# Reshaping a nanobody against toxin HigB-2

Our target is the bacterial toxin HigB-2: MKSVFVESTIFEKYRDEYLSDEEYRLFQAELMLNPKLGDVIQGTGGLRKIRVASKGKGKRGGSRIIYYFLDEKRRFYLLTIYGKNEMSDLNANQRKQLMAFMEAWRNEQS

Our starting nanobody, numbered straight along its chain, is: QVQLVETGGGLVQPGGSLRLSCTASGFDFRDSVMTWYRQAPGKQRELVAVIASLGGLTNYTDSVRGRFTISRDNTKNMVYLQMNSLKPEDTAVYYCNVVGNSSWGQGTQVTVSS

Every structure and change in binding we discuss is a computer prediction, with nothing measured at the bench.

## V33I and V99I

We begin by enlarging the binder's Val33 in CDR1 and Val99 in CDR3 to isoleucine. Neither has known contacts, since the starting design cannot be placed reliably on the toxin. For this variant, predicted affinity falls. Its placement is also uncertain, so we have no structural explanation, and the start remains our working design.

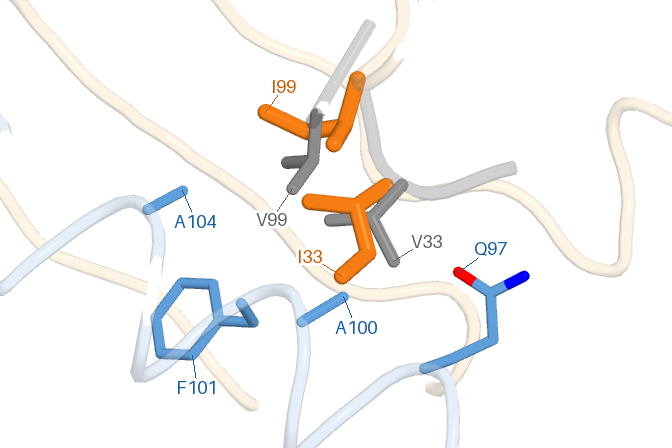
V33I and V99I with target Gln97, Ala100, Phe101 and Ala104; old side chains are gray, new ones orange and target residues blue. Each close-up shows one of several predicted models, with close polar atoms joined by dashes; the text counts only contacts that most of the models share.

## G55F

In CDR2, Gly55, which has no side chain or established contacts, becomes phenylalanine. Predicted affinity improves greatly. The nanobody now settles into a defined position, with the ring against the toxin's Ile66, Thr80, Met87 and Leu98. Covering this largely nonpolar patch probably anchors the loop. This becomes the working design.

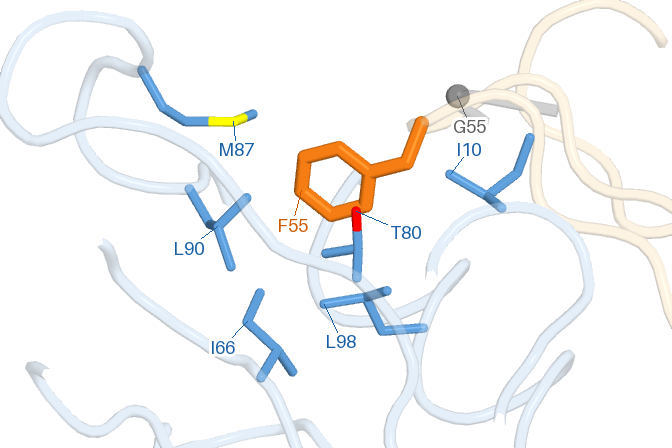
G55F with target Ile66, Thr80, Met87 and Leu98.

## D31N

Asp31 in CDR1, which hydrogen-bonds to the toxin's Asn93, becomes asparagine. This is likely a wash for binding. The neutral amide loses that bond and only grazes target Gln97, suggesting that the bond contributes little. We keep aspartate.

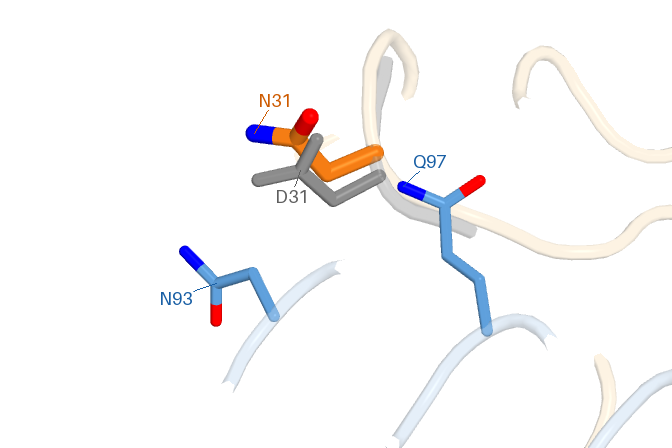
D31N with target Asn93 and Gln97.

## L54T and G56L

Now we make two CDR2 replacements. Leu54 rests against target Gln94 and Leu98, its backbone hydrogen-bonding to Gln97, while Gly56 brushes target Ile10. The model expects binding to get neither stronger nor weaker. Thr54 keeps those contacts and adds a bond to Gln97, but Leu56 gains no real packing. The two effects could be small or could cancel, and neither replacement is kept.

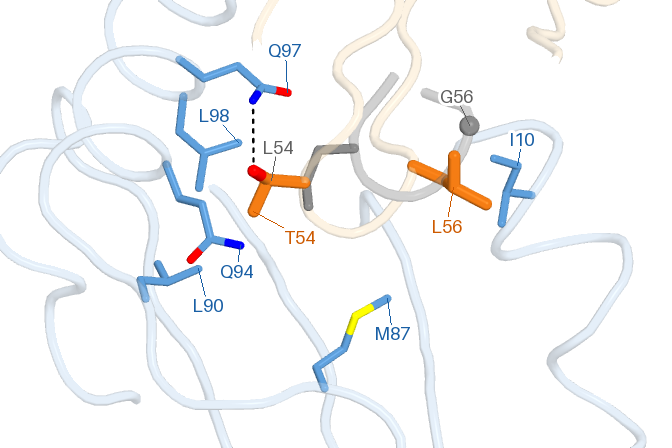
L54T and G56L with target Ile10, Gln94, Gln97 and Leu98.

## V33L

The binder's Val33, nestled against target Gln97, Ala100 and Phe101, becomes leucine. Computed affinity drops sharply relative to the working design, and the model can no longer place the nanobody reliably. Presumably there is too little room against this helix for a longer side chain. Valine stays.

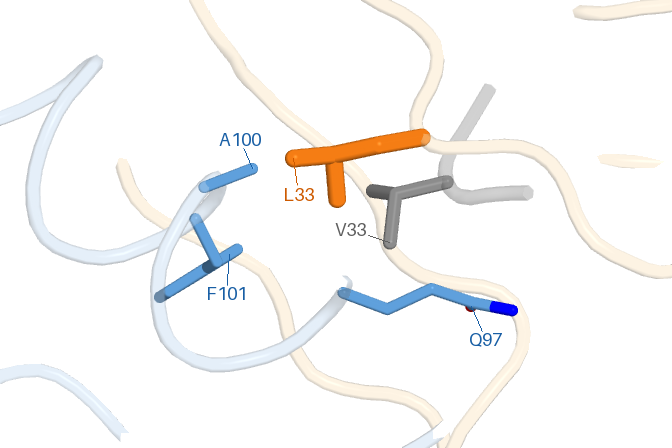
V33L with target Gln97, Ala100 and Phe101.

## L54W

Here tryptophan replaces the binder's Leu54, which lies on target Gln94 and Leu98. Predicted affinity is greatly diminished. The indole reaches target Leu90 and Gln97 as well, but the binder's Phe55 loses Ile66 and Leu98. The added bulk seems to dislodge the neighboring anchor, so we discard it.

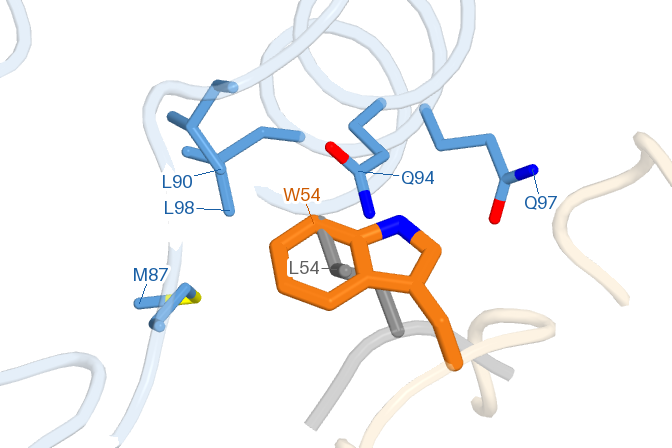
L54W with target Leu90, Gln94, Gln97 and Leu98.

## S53T and N59T

Two CDR2 residues become threonine: Ser53, which skims target Gln97, and Asn59, which leans on target Trp105. The pair is likely an improvement in binding. Thr53 still makes only slight contact, while Thr59 packs against Phe101 and Trp105 and hydrogen-bonds to the latter. The binder's framework also gains contacts with target Glu108 and Ser110. Threonine's methyl and hydroxyl plausibly suit that aromatic surface, though we cannot divide the credit between the replacements. Both enter the working design.

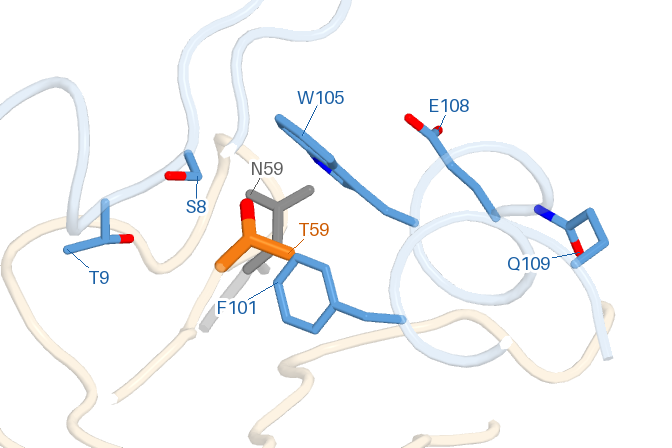
N59T with target Phe101, Trp105 and Glu108.

## G56S

The binder's Gly56, at the fringe of target Ile10, becomes serine. The likely effect is that binding stays about the same. Serine makes the same glancing contact, and its hydroxyl apparently finds no partner. We keep glycine.

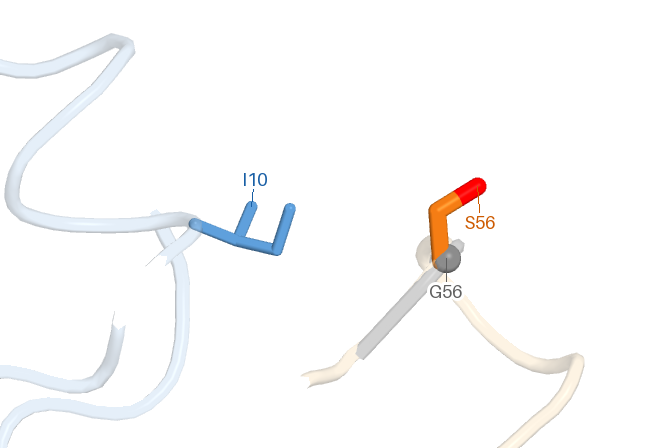
G56S with target Ile10.

## F55L

The binder's Phe55 now touches target Ile66, Thr80, Tyr82, Met87 and Leu98, and we replace it with leucine. For this variant, predicted affinity falls. Leucine holds only Met87, and the binder's Leu57 loses target Leu79. Being nonpolar is apparently insufficient here without the ring's reach and breadth. Phenylalanine stays.

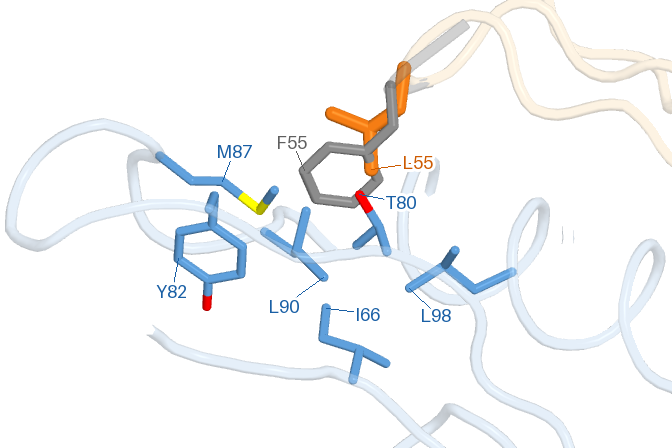
F55L with target Ile66, Thr80, Tyr82, Met87 and Leu98.

## D31S and T58I

Asp31, now only near target Asn93 and Gln97, becomes serine. Thr58 in CDR2, whose backbone hydrogen-bonds to target Thr9, becomes isoleucine. Predicted affinity is essentially retained. Ser31 bonds to Asn93, while Ile58 preserves the backbone bonding and adds packing on Thr9. These additions seem to count for little, and neither is carried forward.

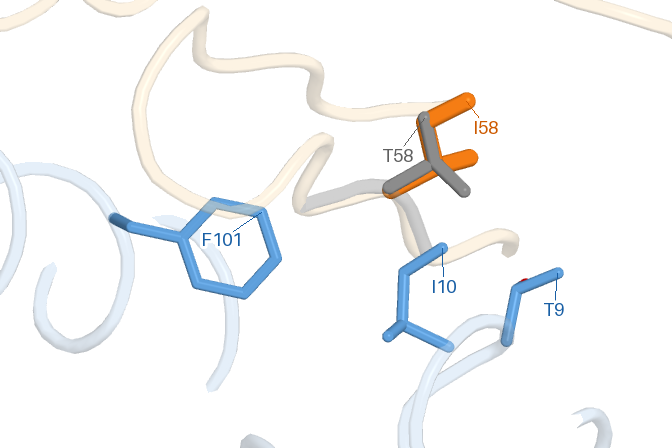
T58I with target Thr9, Ile10 and Phe101.

## V33I and G56W

Isoleucine replaces the binder's Val33, against target Gln97, Ala100 and Phe101, and tryptophan replaces Gly56, beside target Ile10. This is likely a major setback for binding. No dependable binding position emerges. Crowding at 33 would fit the leucine result, but the tryptophan could also be responsible. We drop both.

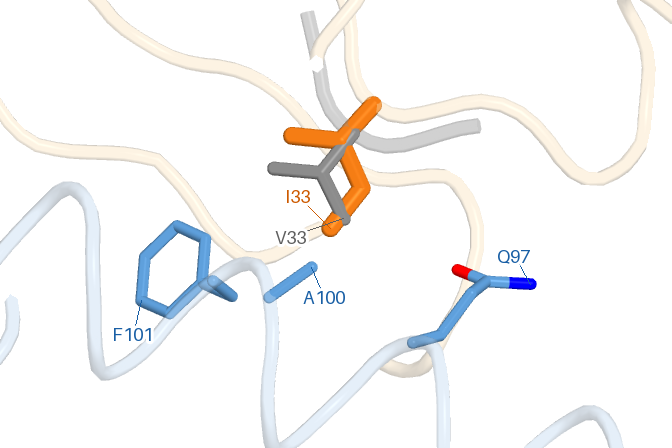
V33I with target Gln97, Ala100 and Phe101.

## R30D and L57A

Arg30 in CDR1, with no lasting target contact, becomes aspartate. Leu57 in CDR2, against target Leu79 and Phe101, becomes alanine. Binding is expected to get much weaker. Asp30 merely grazes target Gln97, Ala57 loses Leu79, and framework contacts with target Glu108 and Ser110 disappear. Lost nonpolar packing is a plausible cause, although the charge reversal may contribute. Neither is kept.

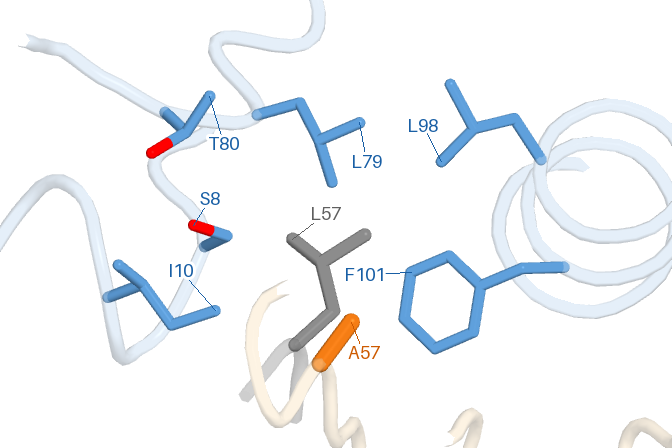
L57A with target Leu79 and Phe101.

## L54V

The binder's Leu54, touching target Gln94, Gln97 and Leu98, becomes valine. For this variant, predicted affinity rises. Valine keeps all those partners and the backbone bond to Gln97. Meanwhile, the binder's Asp31 packs on target Asn93, Thr53 bonds through its backbone to Gln97, and Leu57 reaches Ile10. A compact side chain may let the loop seat better, consistent with the tolerated threonine and costly tryptophan. Val54 joins the working design.

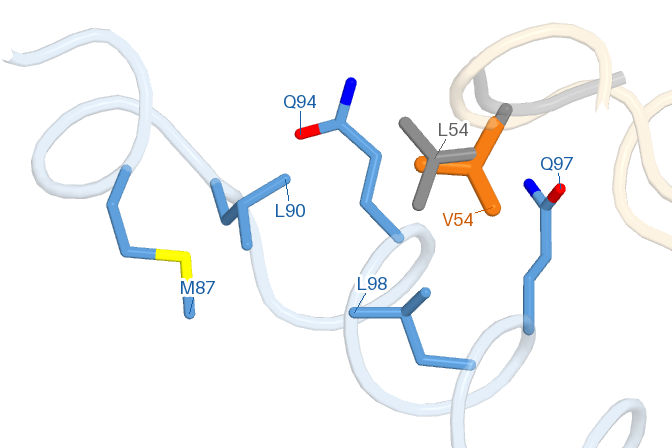
L54V with target Gln94, Gln97 and Leu98.

## L57D

The binder's Leu57, now among target Ile10, Leu79 and Phe101, becomes aspartate. Computed affinity is sharply diminished. Aspartate hydrogen-bonds to target Ser8 and the Ile10 backbone but loses Leu79, and the binder's Phe55 loses Tyr82. Those bonds probably cannot repay the cost of putting a charge in a nonpolar pocket. Leucine stays.

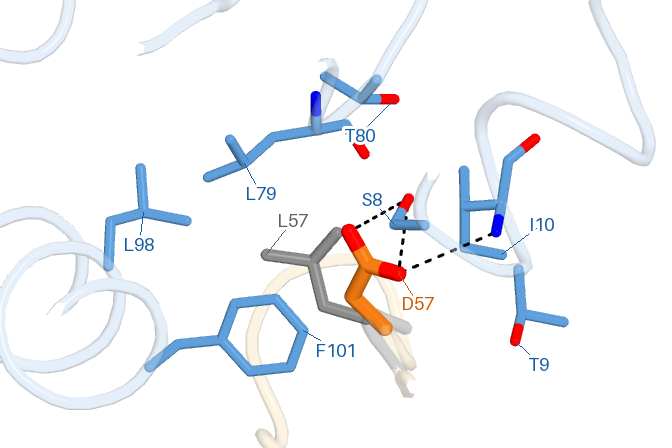
L57D with target Ser8, Ile10, Leu79 and Phe101.

## L57F

What about phenylalanine in place of Leu57, among those same three target residues? It is likely a large setback for binding. The ring adds target Thr80 and Leu98, but the binder's Phe55 loses Ile66, Thr80 and Tyr82. The two rings appear to compete for space, so we keep leucine.

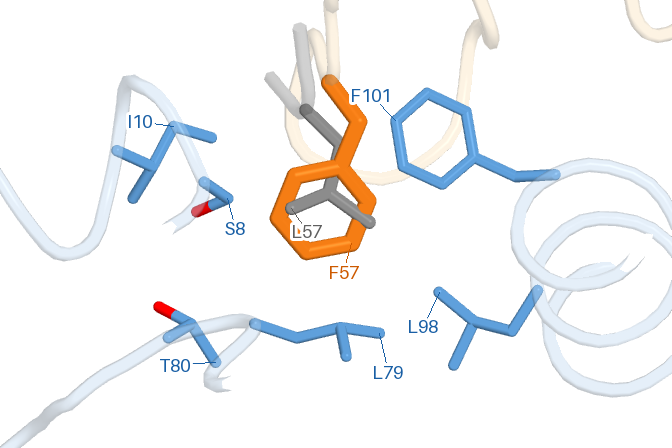
L57F with target Ile10, Leu79, Thr80, Leu98 and Phe101.

## R30Y

The binder's Arg30, which has no regular partner on the toxin, becomes tyrosine. The likely effect on binding is negligible. Tyrosine just skims target Gln97, to which the binder's Asp31 gains a hydrogen bond. Position 30 seems too peripheral for a ring to help, and arginine remains.

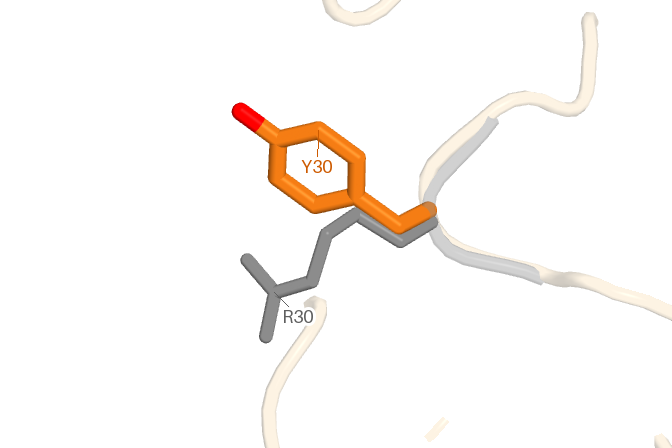
R30Y, with no target residue near enough to draw.

## V33R and L57I

Arginine replaces the binder's Val33, against target Gln97, Ala100 and Phe101, while isoleucine replaces Leu57, against Ile10, Leu79 and Phe101. Predicted affinity falls steeply, and the placement becomes unreliable. A long, charged side chain probably fits poorly at 33, but altered branching at 57 could also matter. Both are discarded.

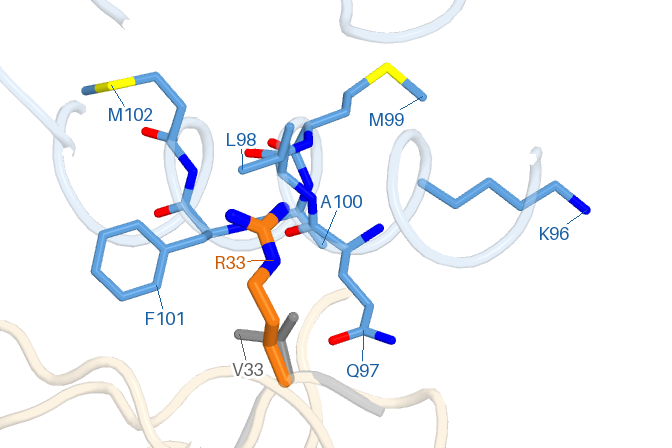
V33R laid onto the earlier design's pose, with target Gln97, Ala100 and Phe101.

## D31L and L57V

The binder's Asp31, packed on and hydrogen-bonded to target Asn93, becomes leucine. Leu57, in its nonpolar pocket, becomes valine. Predicted affinity is much diminished. Leu31 keeps the packing without the bond, and Val57 retains leucine's partners, while the binder's Phe55 trades target Tyr82 for Leu79. Valine may underfill the pocket, but these modest contact changes do not clearly explain the loss or identify its source. We keep neither.

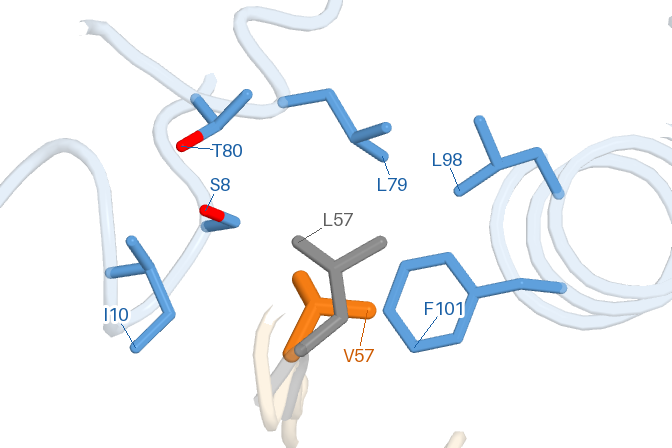
L57V with target Ile10, Leu79 and Phe101.

## T58L

The binder's Thr58, held to target Thr9 through its backbone, becomes leucine. This is likely a wash for binding. Leucine keeps the bond between the backbones and packs on Thr9 and Ile10, but the binder's Leu57 loses Ile10 and Thr59 loses its bond to Trp105. Gains and losses may balance, and threonine stays.

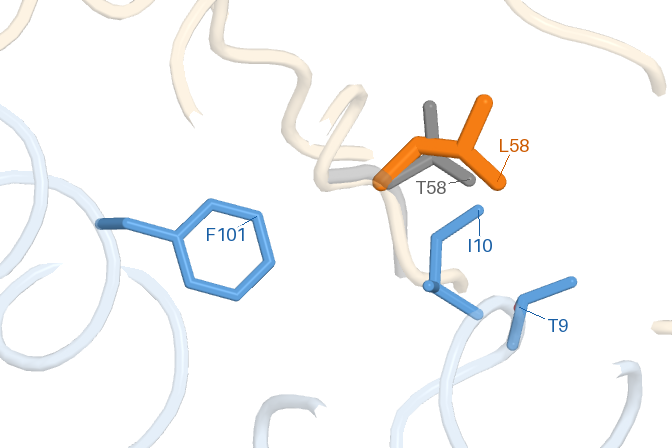
T58L with target Thr9, Ile10 and Phe101.

## What HigB-2 asks of a binder

Our best design carries S53T, L54V, G55F and N59T, and is predicted to bind far better than the start, with a confidently modelled interface: QVQLVETGGGLVQPGGSLRLSCTASGFDFRDSVMTWYRQAPGKQRELVAVIATVFGLTTYTDSVRGRFTISRDNTKNMVYLQMNSLKPEDTAVYYCNVVGNSSWGQGTQVTVSS

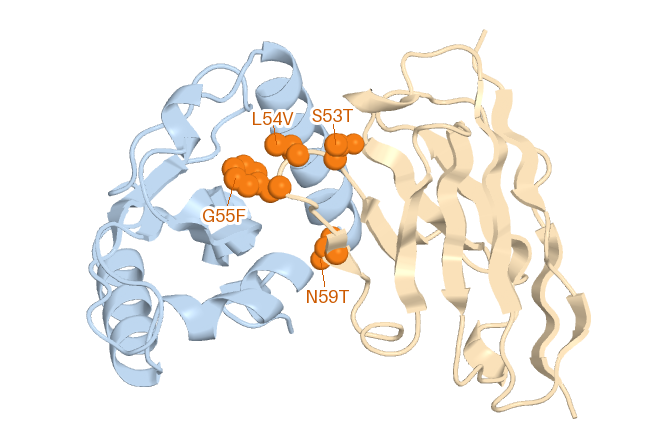
The final complex, with the target pale blue, the binder pale orange and side chains that differ from the start as orange spheres.

The predictions favor an interface centered on CDR2. Position 55 wants an aromatic ring, here covering target Ile66, Thr80, Tyr82, Leu90 and Leu98. Position 57 favors leucine against target Ile10, Leu79 and Phe101, since every variant changing it fares much worse, though some carry a second replacement. Compact valines suit position 54, beside target Gln94, Gln97 and Leu98, and position 33, against Gln97, Ala100 and Phe101.

Around that core, the model favors the threonine pair at 53 and 59, near target Gln97 and Trp105. Position 58 bonds to target Thr9 through its backbone and tolerates different side chains, while the binder's Arg65 forms a salt bridge with target Glu12. Positions 30, 31 and 56 accept some replacements without predicted gain.

Finally, the predictions argue against extra bulk at 33, 54 or 57, a charge at 57, and added contacts that come at the expense of the binder's Phe55.